# A nanobody against the charged helices of barrier-to-autointegration factor

How do you grip a protein surface made mostly of charged and polar side chains? Such groups are comfortable in water, and a binder has to compensate for every one it buries. That is the problem posed by this largely helical site on barrier-to-autointegration factor from Aquatica leii, where arginines and lysine mingle with acids, amides and a few greasier residues.

All the structures here are computed, and each mutation's effect is inferred from a modelled interface rather than measured.

The target sequence: MQARRNISDEPMEDKPTNALPGIGDILSKRMKEQGFEKASQIYGQFLVLNRDYVRFENWMRENFEADRNNATKCYDALDLYFRNFGQK

The starting nanobody: QVQLVESGGGLAKPGGSLRLSCVATGTVSSLDAMGWYRQAPGKDRELVAEINGGGKKHYADSVKGRFTISRDDAKNAVYLQMSDLKSEDTAVYYCNIFNPGEDPDDDDYDEYWGQGTRVTVSS

Modelled complex:
Amino acid sequence: MQARRNISDEPMEDKPTNALPGIGDILSKRMKEQGFEKASQIYGQFLVLNRDYVRFENWMRENFEADRNNATKCYDALDLYFRNFGQK
Amino acid sequence: QVQLVESGGGLAKPGGSLRLSCVATGTVSSLDAMGWYRQAPGKDRELVAEINGGGKKHYADSVKGRFTISRDDAKNAVYLQMSDLKSEDTAVYYCNIFNPGEDPDDDDYDEYWGQGTRVTVSS
Repeated sequence: MQARRNISDEPMEDKPTNALPGIGDILSKRMKEQGFEKASQIYGQFLVLNRDYVRFENWMRENFEADRNNATKCYDALDLYFRNFGQK
Repeated sequence: QVQLVESGGGLAKPGGSLRLSCVATGTVSSLDAMGWYRQAPGKDRELVAEINGGGKKHYADSVKGRFTISRDDAKNAVYLQMSDLKSEDTAVYYCNIFNPGEDPDDDDYDEYWGQGTRVTVSS
């Protein structure tokens, strides 16, 4: 079994969007076309949406044609990242 | 193979109530998350409510306090109790069952959709 990407266990820095679980090359390209090039920008939007799963899922679907698998994997990674880094 | 059958849609007046049901048939050995989406004419399909395998519920802001999602694992069913209906709730409602895989580059997730049930709210 392949381990989960370790984005949630270390600082996000300048990592690209496809460093996030659930975001592959096709989705990353759609994100770049709308000005979202870095994982930190997706995390920023997650925070703007108040870390709400339904808001995040709908945002991903509406803006990037993300499916539920994309959004759920990405949300879970960002939520864990918030728990690891967002409080301190 | 999983097939989803929705029921309970129809015509309601503002302030009224409807209860949507979705029953999964076939091989449903690993349901993880169940949910309801809706699509109004001219709009994108949106997630309205979700209940995961642990029973945690999530709702869109527009339905919080008015809709309640629930599941019955013995019947492989998910329900959406809709109360205080508004004209804005008019849409086709779709049942969704989803089990995310652990790898974003892997095809091992499962997802199923119903055919939809129409809800119309008008006076």

Numbering runs sequentially along each chain, without an antibody numbering scheme. Each mutant is built on the baseline, the best design so far, and compared with it.

In the starting model, the nanobody's framework residues Y37 and L47 lie against the target stretch from Y53 to R61. CDR2 meets the target's Y53 and R68, while CDR3 covers its D67, R68, N69 and T72 and reaches out to R5.

## CDR1 and CDR2 beside the helices

The predicted effect of A33Q on binding is neutral. In CDR1, the alanine only grazes the target's R68, whereas glutamine is long enough to hydrogen-bond to it. The binder's Y37 also gains a hydrogen bond to R68, but its E50 loses a salt bridge there, and its P104 comes away from the target's R5. The arginine may simply be trading partners. The baseline keeps A33.

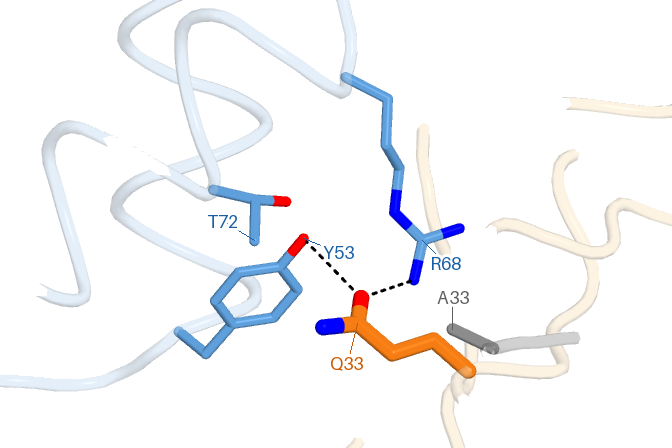
A33Q beside target residues Y53, R68 and T72, with the old side chain in gray, the new one in orange and the target's residues in blue. In every panel, a dashed line is a polar contact in that particular model; some don't hold up in repeat predictions, and the text doesn't count them.

Next comes Y59F, and the computed verdict is inconsequential. This CDR2 tyrosine brushes the target's D52 and V54, and phenylalanine brushes V54 alone. The hydroxyl seems to do little for the interface, and Y59 stays.

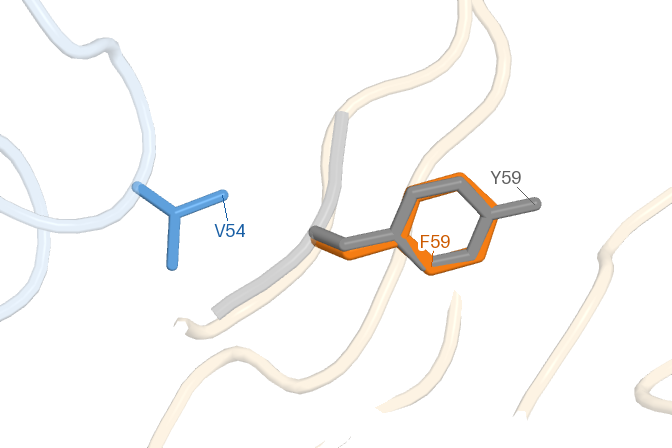
Y59F, shown with the target's V54.

## CDR3 along the target's R68 to K73 stretch

The P100S change is predicted to be neutral for binding. The CDR3 proline makes glancing contact with the target's N69 and K73. With serine, a backbone hydrogen bond to K73 appears, but it brings no clear advantage and the proline remains.

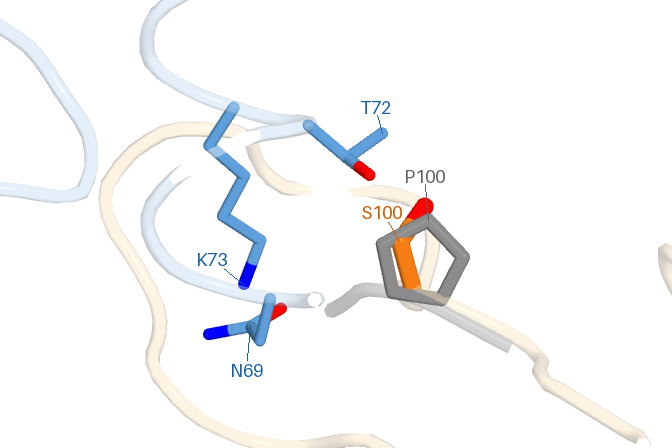
P100S with the target's N69, T72 and K73.

Once F98Q is in the sequence, affinity is expected to be lower. The CDR3 phenylalanine rests against the target's R68, N69 and T72, and with glutamine the model cannot place the nanobody reliably. An amide might look well suited to such polar neighbors, but it probably cannot replace the broad, rigid face of a ring. The mutation is dropped.

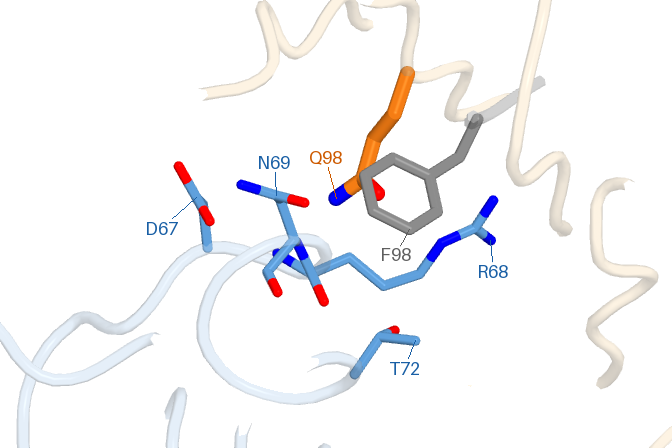
F98Q with the target's D67, R68, N69 and T72.

The modelled effect of D106Y is neutral. Farther along CDR3, the aspartate lies just within reach of the target's K73. The tyrosine mutant forms a backbone hydrogen bond to that lysine, while the binder's P104 loses its contact with the target's R5. The new ring finds nothing to lean on, and D106 is retained.

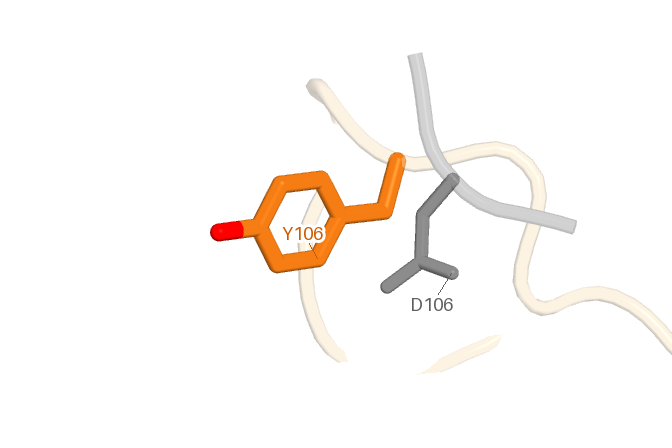
D106Y, with no target residue near enough to be drawn.

For F98Y, the prediction comes back beneficial. Tyrosine keeps the phenylalanine's contacts with the target's R68, N69 and T72 and adds a hydrogen bond to N69, although the binder's P104 again leaves R5. A ring with a polar tip plausibly suits this patch, covering the side chains while offering the asparagine a partner. F98Y joins the baseline.

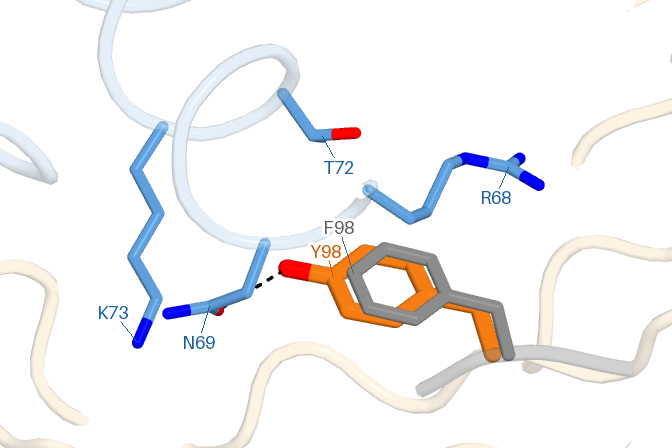
F98Y with the target's R68, N69, T72 and K73.

The P104D change makes no real difference to predicted binding. In the new baseline, this CDR3 proline only skims the target's P21, G22 and K73. Aspartate makes no lasting contact, even with a lysine in the neighborhood, so little seems to be lost or gained. P104 stays.

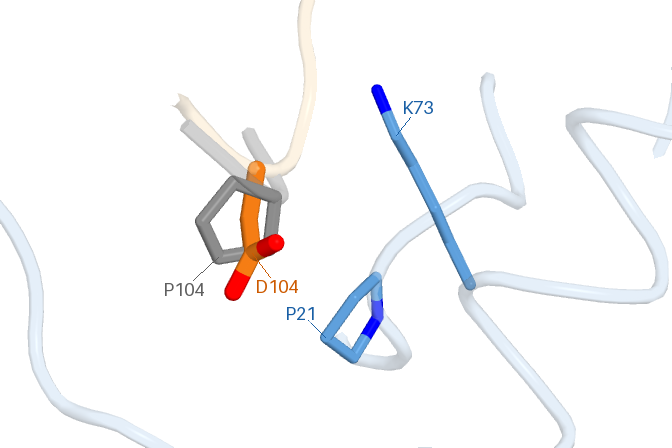
P104D with the target's P21 and K73.

With Y98T in place, expected affinity is far lower. Threonine keeps only a faint contact with the target's R68, giving up the tyrosine's hold on N69 and T72, and the nanobody shifts position. The binder's A33 and N96 make new contacts with R68, but its P100 loses a backbone hydrogen bond to K73 that the baseline has, and its D44 comes near the target's similarly charged E62. Threonine has a hydroxyl too, but is presumably too short to stand in for the ring. The baseline keeps Y98.

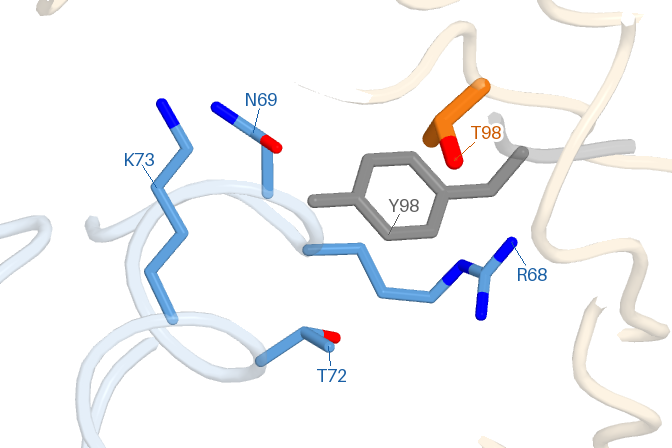
Y98T with the target's R68, N69, T72 and K73.

## Around the target's R68 and D76

The effect of N52R on computed binding is neutral. The CDR2 asparagine has no stable partner, whereas arginine reaches the target's D76 and forms a salt bridge. An exposed ion pair can gain about as much as it costs in lost hydration and flexibility, which may be the case here. The mutation is not carried forward.

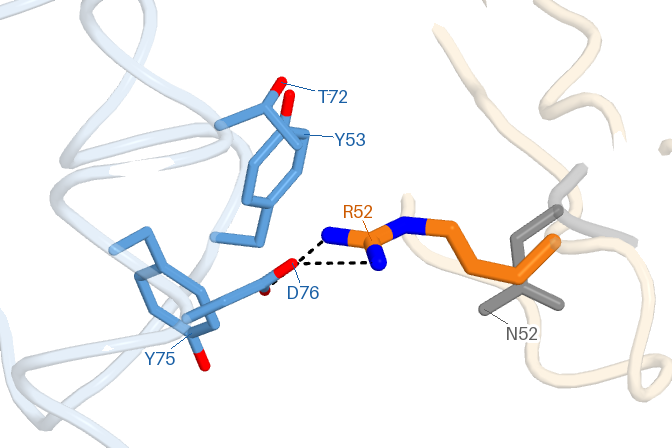
N52R with the target's Y53, T72, Y75 and D76.

Y98L is judged strongly detrimental in the predictions. The tyrosine's contacts with the target's R68, N69 and T72 give way to a complex with no dependable arrangement. Leucine is hydrophobic and fairly large, so greasiness alone appears insufficient. Together with the glutamine and threonine results, this points to a need for a flat aromatic ring, and Y98 stays.

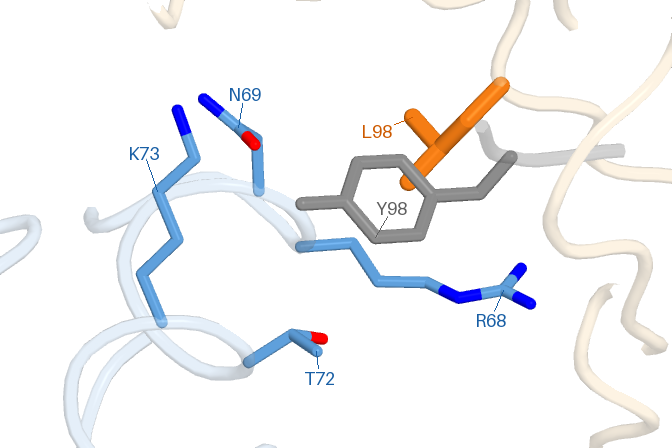
Y98L with the target's R68, N69, T72 and K73.

The E50D change leaves modelled binding about where it was. Both acids at this CDR2 position lie against the target's Y53 and form a salt bridge with its R68, so the shorter reach seems tolerable. A close approach between like charges, the binder's D61 and the target's D52, disappears without evident benefit. E50 remains.

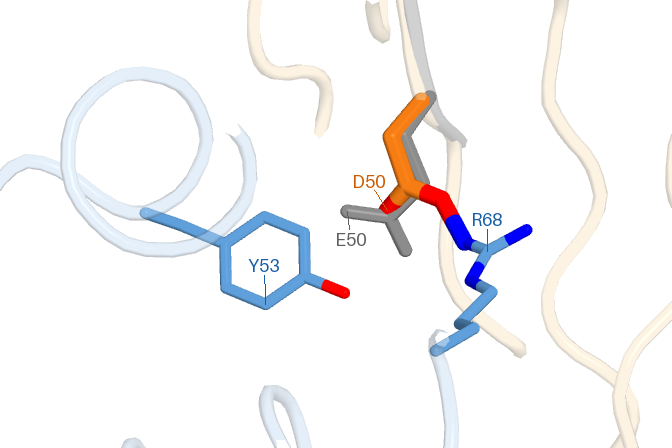
E50D with the target's Y53 and R68.

## CDR3 near the target's N-terminus

Once D105Y is introduced, predicted affinity is far lower. In the current baseline, this CDR3 aspartate makes only light contact with the target's R4 and P21. Tyrosine hydrogen-bonds to the backbone of the target's R5, N6 and I7 and presses against R5, N6 and P21, while the binder's Y37 gains contact with the target's R61. These richer contacts do not explain the drop, though losing an acid near the arginines could contribute. D105 is kept.

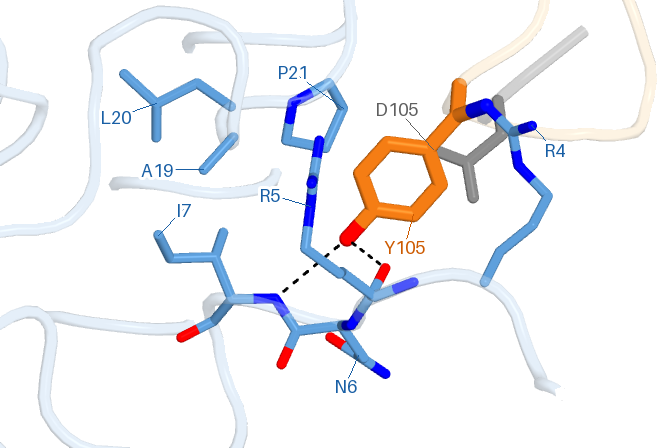
D105Y with the target's R4 to I7 and A19 to P21.

## The charged center and its neighbors

The predicted effect of N96E on binding is favorable. At the base of CDR3, asparagine hydrogen-bonds to the target's R68, and glutamate turns that contact into a salt bridge. The binder's Y37 also picks up a hydrogen bond to the target's R61. With the binder's E50 and Y98 already around it, R68 may be sheltered enough from water to reward another acidic partner. N96E enters the baseline.

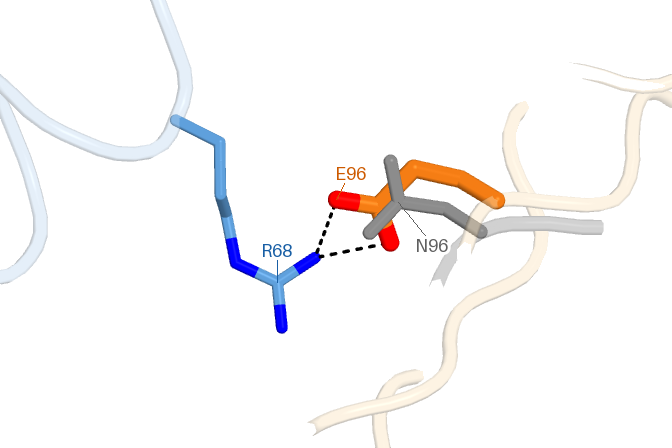
N96E with the target's R68.

N52R is tried again, now alongside E96, and the computed verdict is beneficial. As before, arginine replaces an unpartnered asparagine and forms a salt bridge with the target's D76. This time the binder's E50 and E111 also settle against the target's R68. The two backgrounds differ only by N96E, so perhaps a better-anchored R68 lets the outer salt bridge count, or the arginine offsets the added negative charge. N52R is carried forward.

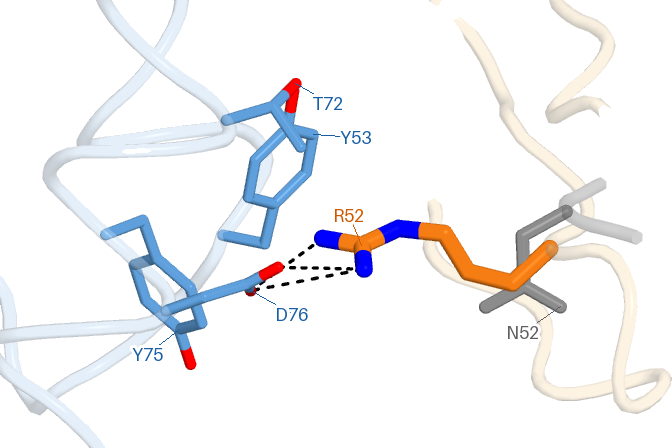
N52R on the E96 background, with the target's Y53, T72, Y75 and D76.

The D103I change is predicted to hurt binding badly. The CDR3 aspartate lies at the fringe of the target's K73, while isoleucine contacts N69 and makes a backbone hydrogen bond to K73. Around it, the binder's Y98 switches its hydrogen bond from N69 to T72, Y109 loses its bond to the target's D67, and D106 loses its backbone bond to K73. The binder's D105 gains a salt bridge with K73 and its Y37 gains contact with the target's R61, but these apparently cannot make up for the disturbed network. The baseline keeps D103.

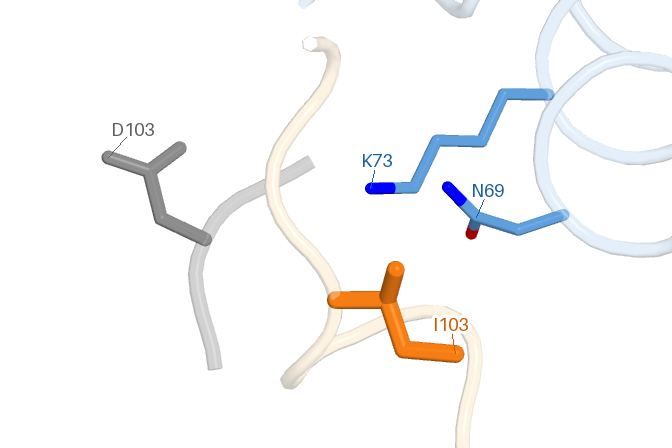
D103I with the target's N69 and K73, with the old binder laid onto the new pose.

With Y98F in the sequence, expected affinity is lower. Phenylalanine still covers the target's R68, N69 and T72, but the hydrogen bond to N69 is gone. This mirrors the earlier F98Y result and supports the idea that the hydroxyl earns its place. Y98 is retained.

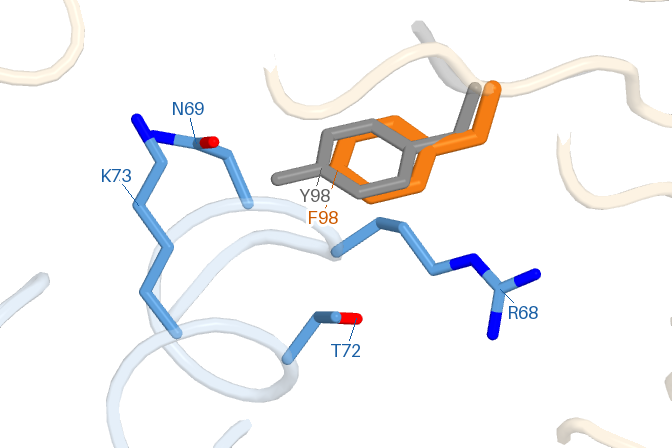
Y98F with the target's R68, N69, T72 and K73.

## What this target asks of a binder

The best design carries F98Y, N96E and N52R. It is predicted to bind far better than the starting nanobody, and its interface is modelled with confidence.

Its sequence: QVQLVESGGGLAKPGGSLRLSCVATGTVSSLDAMGWYRQAPGKDRELVAEIRGGGKKHYADSVKGRFTISRDDAKNAVYLQMSDLKSEDTAVYYCEIYNPGEDPDDDDYDEYWGQGTRVTVSS

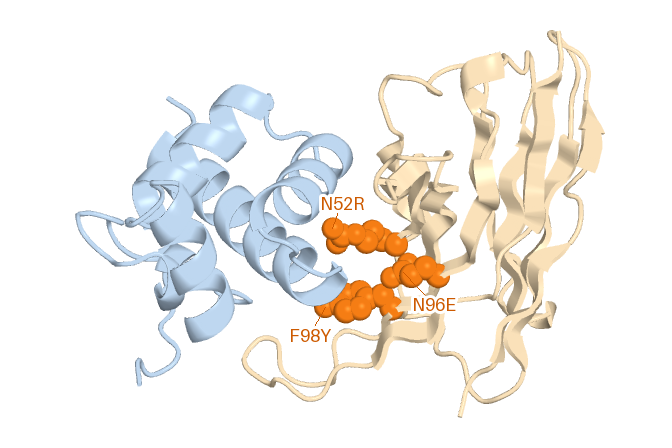
The final complex, with the target in pale blue, the binder in pale orange and the side chains that differ from the start as orange spheres.

The predictions favor a binder organized around the target's R68, N69 and T72. Binder position 98 needs an aromatic ring across these residues, preferably tyrosine for its hydrogen bond to N69. Acids suit the positions flanking R68: glutamate at 96, and either glutamate or aspartate at 50. With E96 present, arginine at 52 adds a useful link to the target's D76.

Other contacts persist from the start, though they were never tested by mutation. The binder's Y37, L47 and H58 cover the target's Y53, V54 and E57. Its D61 and K64 pair with the target's R55 and D52 respectively, and its Y109 hydrogen-bonds to the target's D67.

The predictions disfavor glutamine, threonine or leucine at binder position 98, as well as replacing the CDR3 aspartates with isoleucine at 103 or tyrosine at 105. The substitutions tried at 33, 59, 100, 104 and 106 make little difference. Across this site, the models favor well-matched partners around R68 and N69 over simply adding contacts at the edges.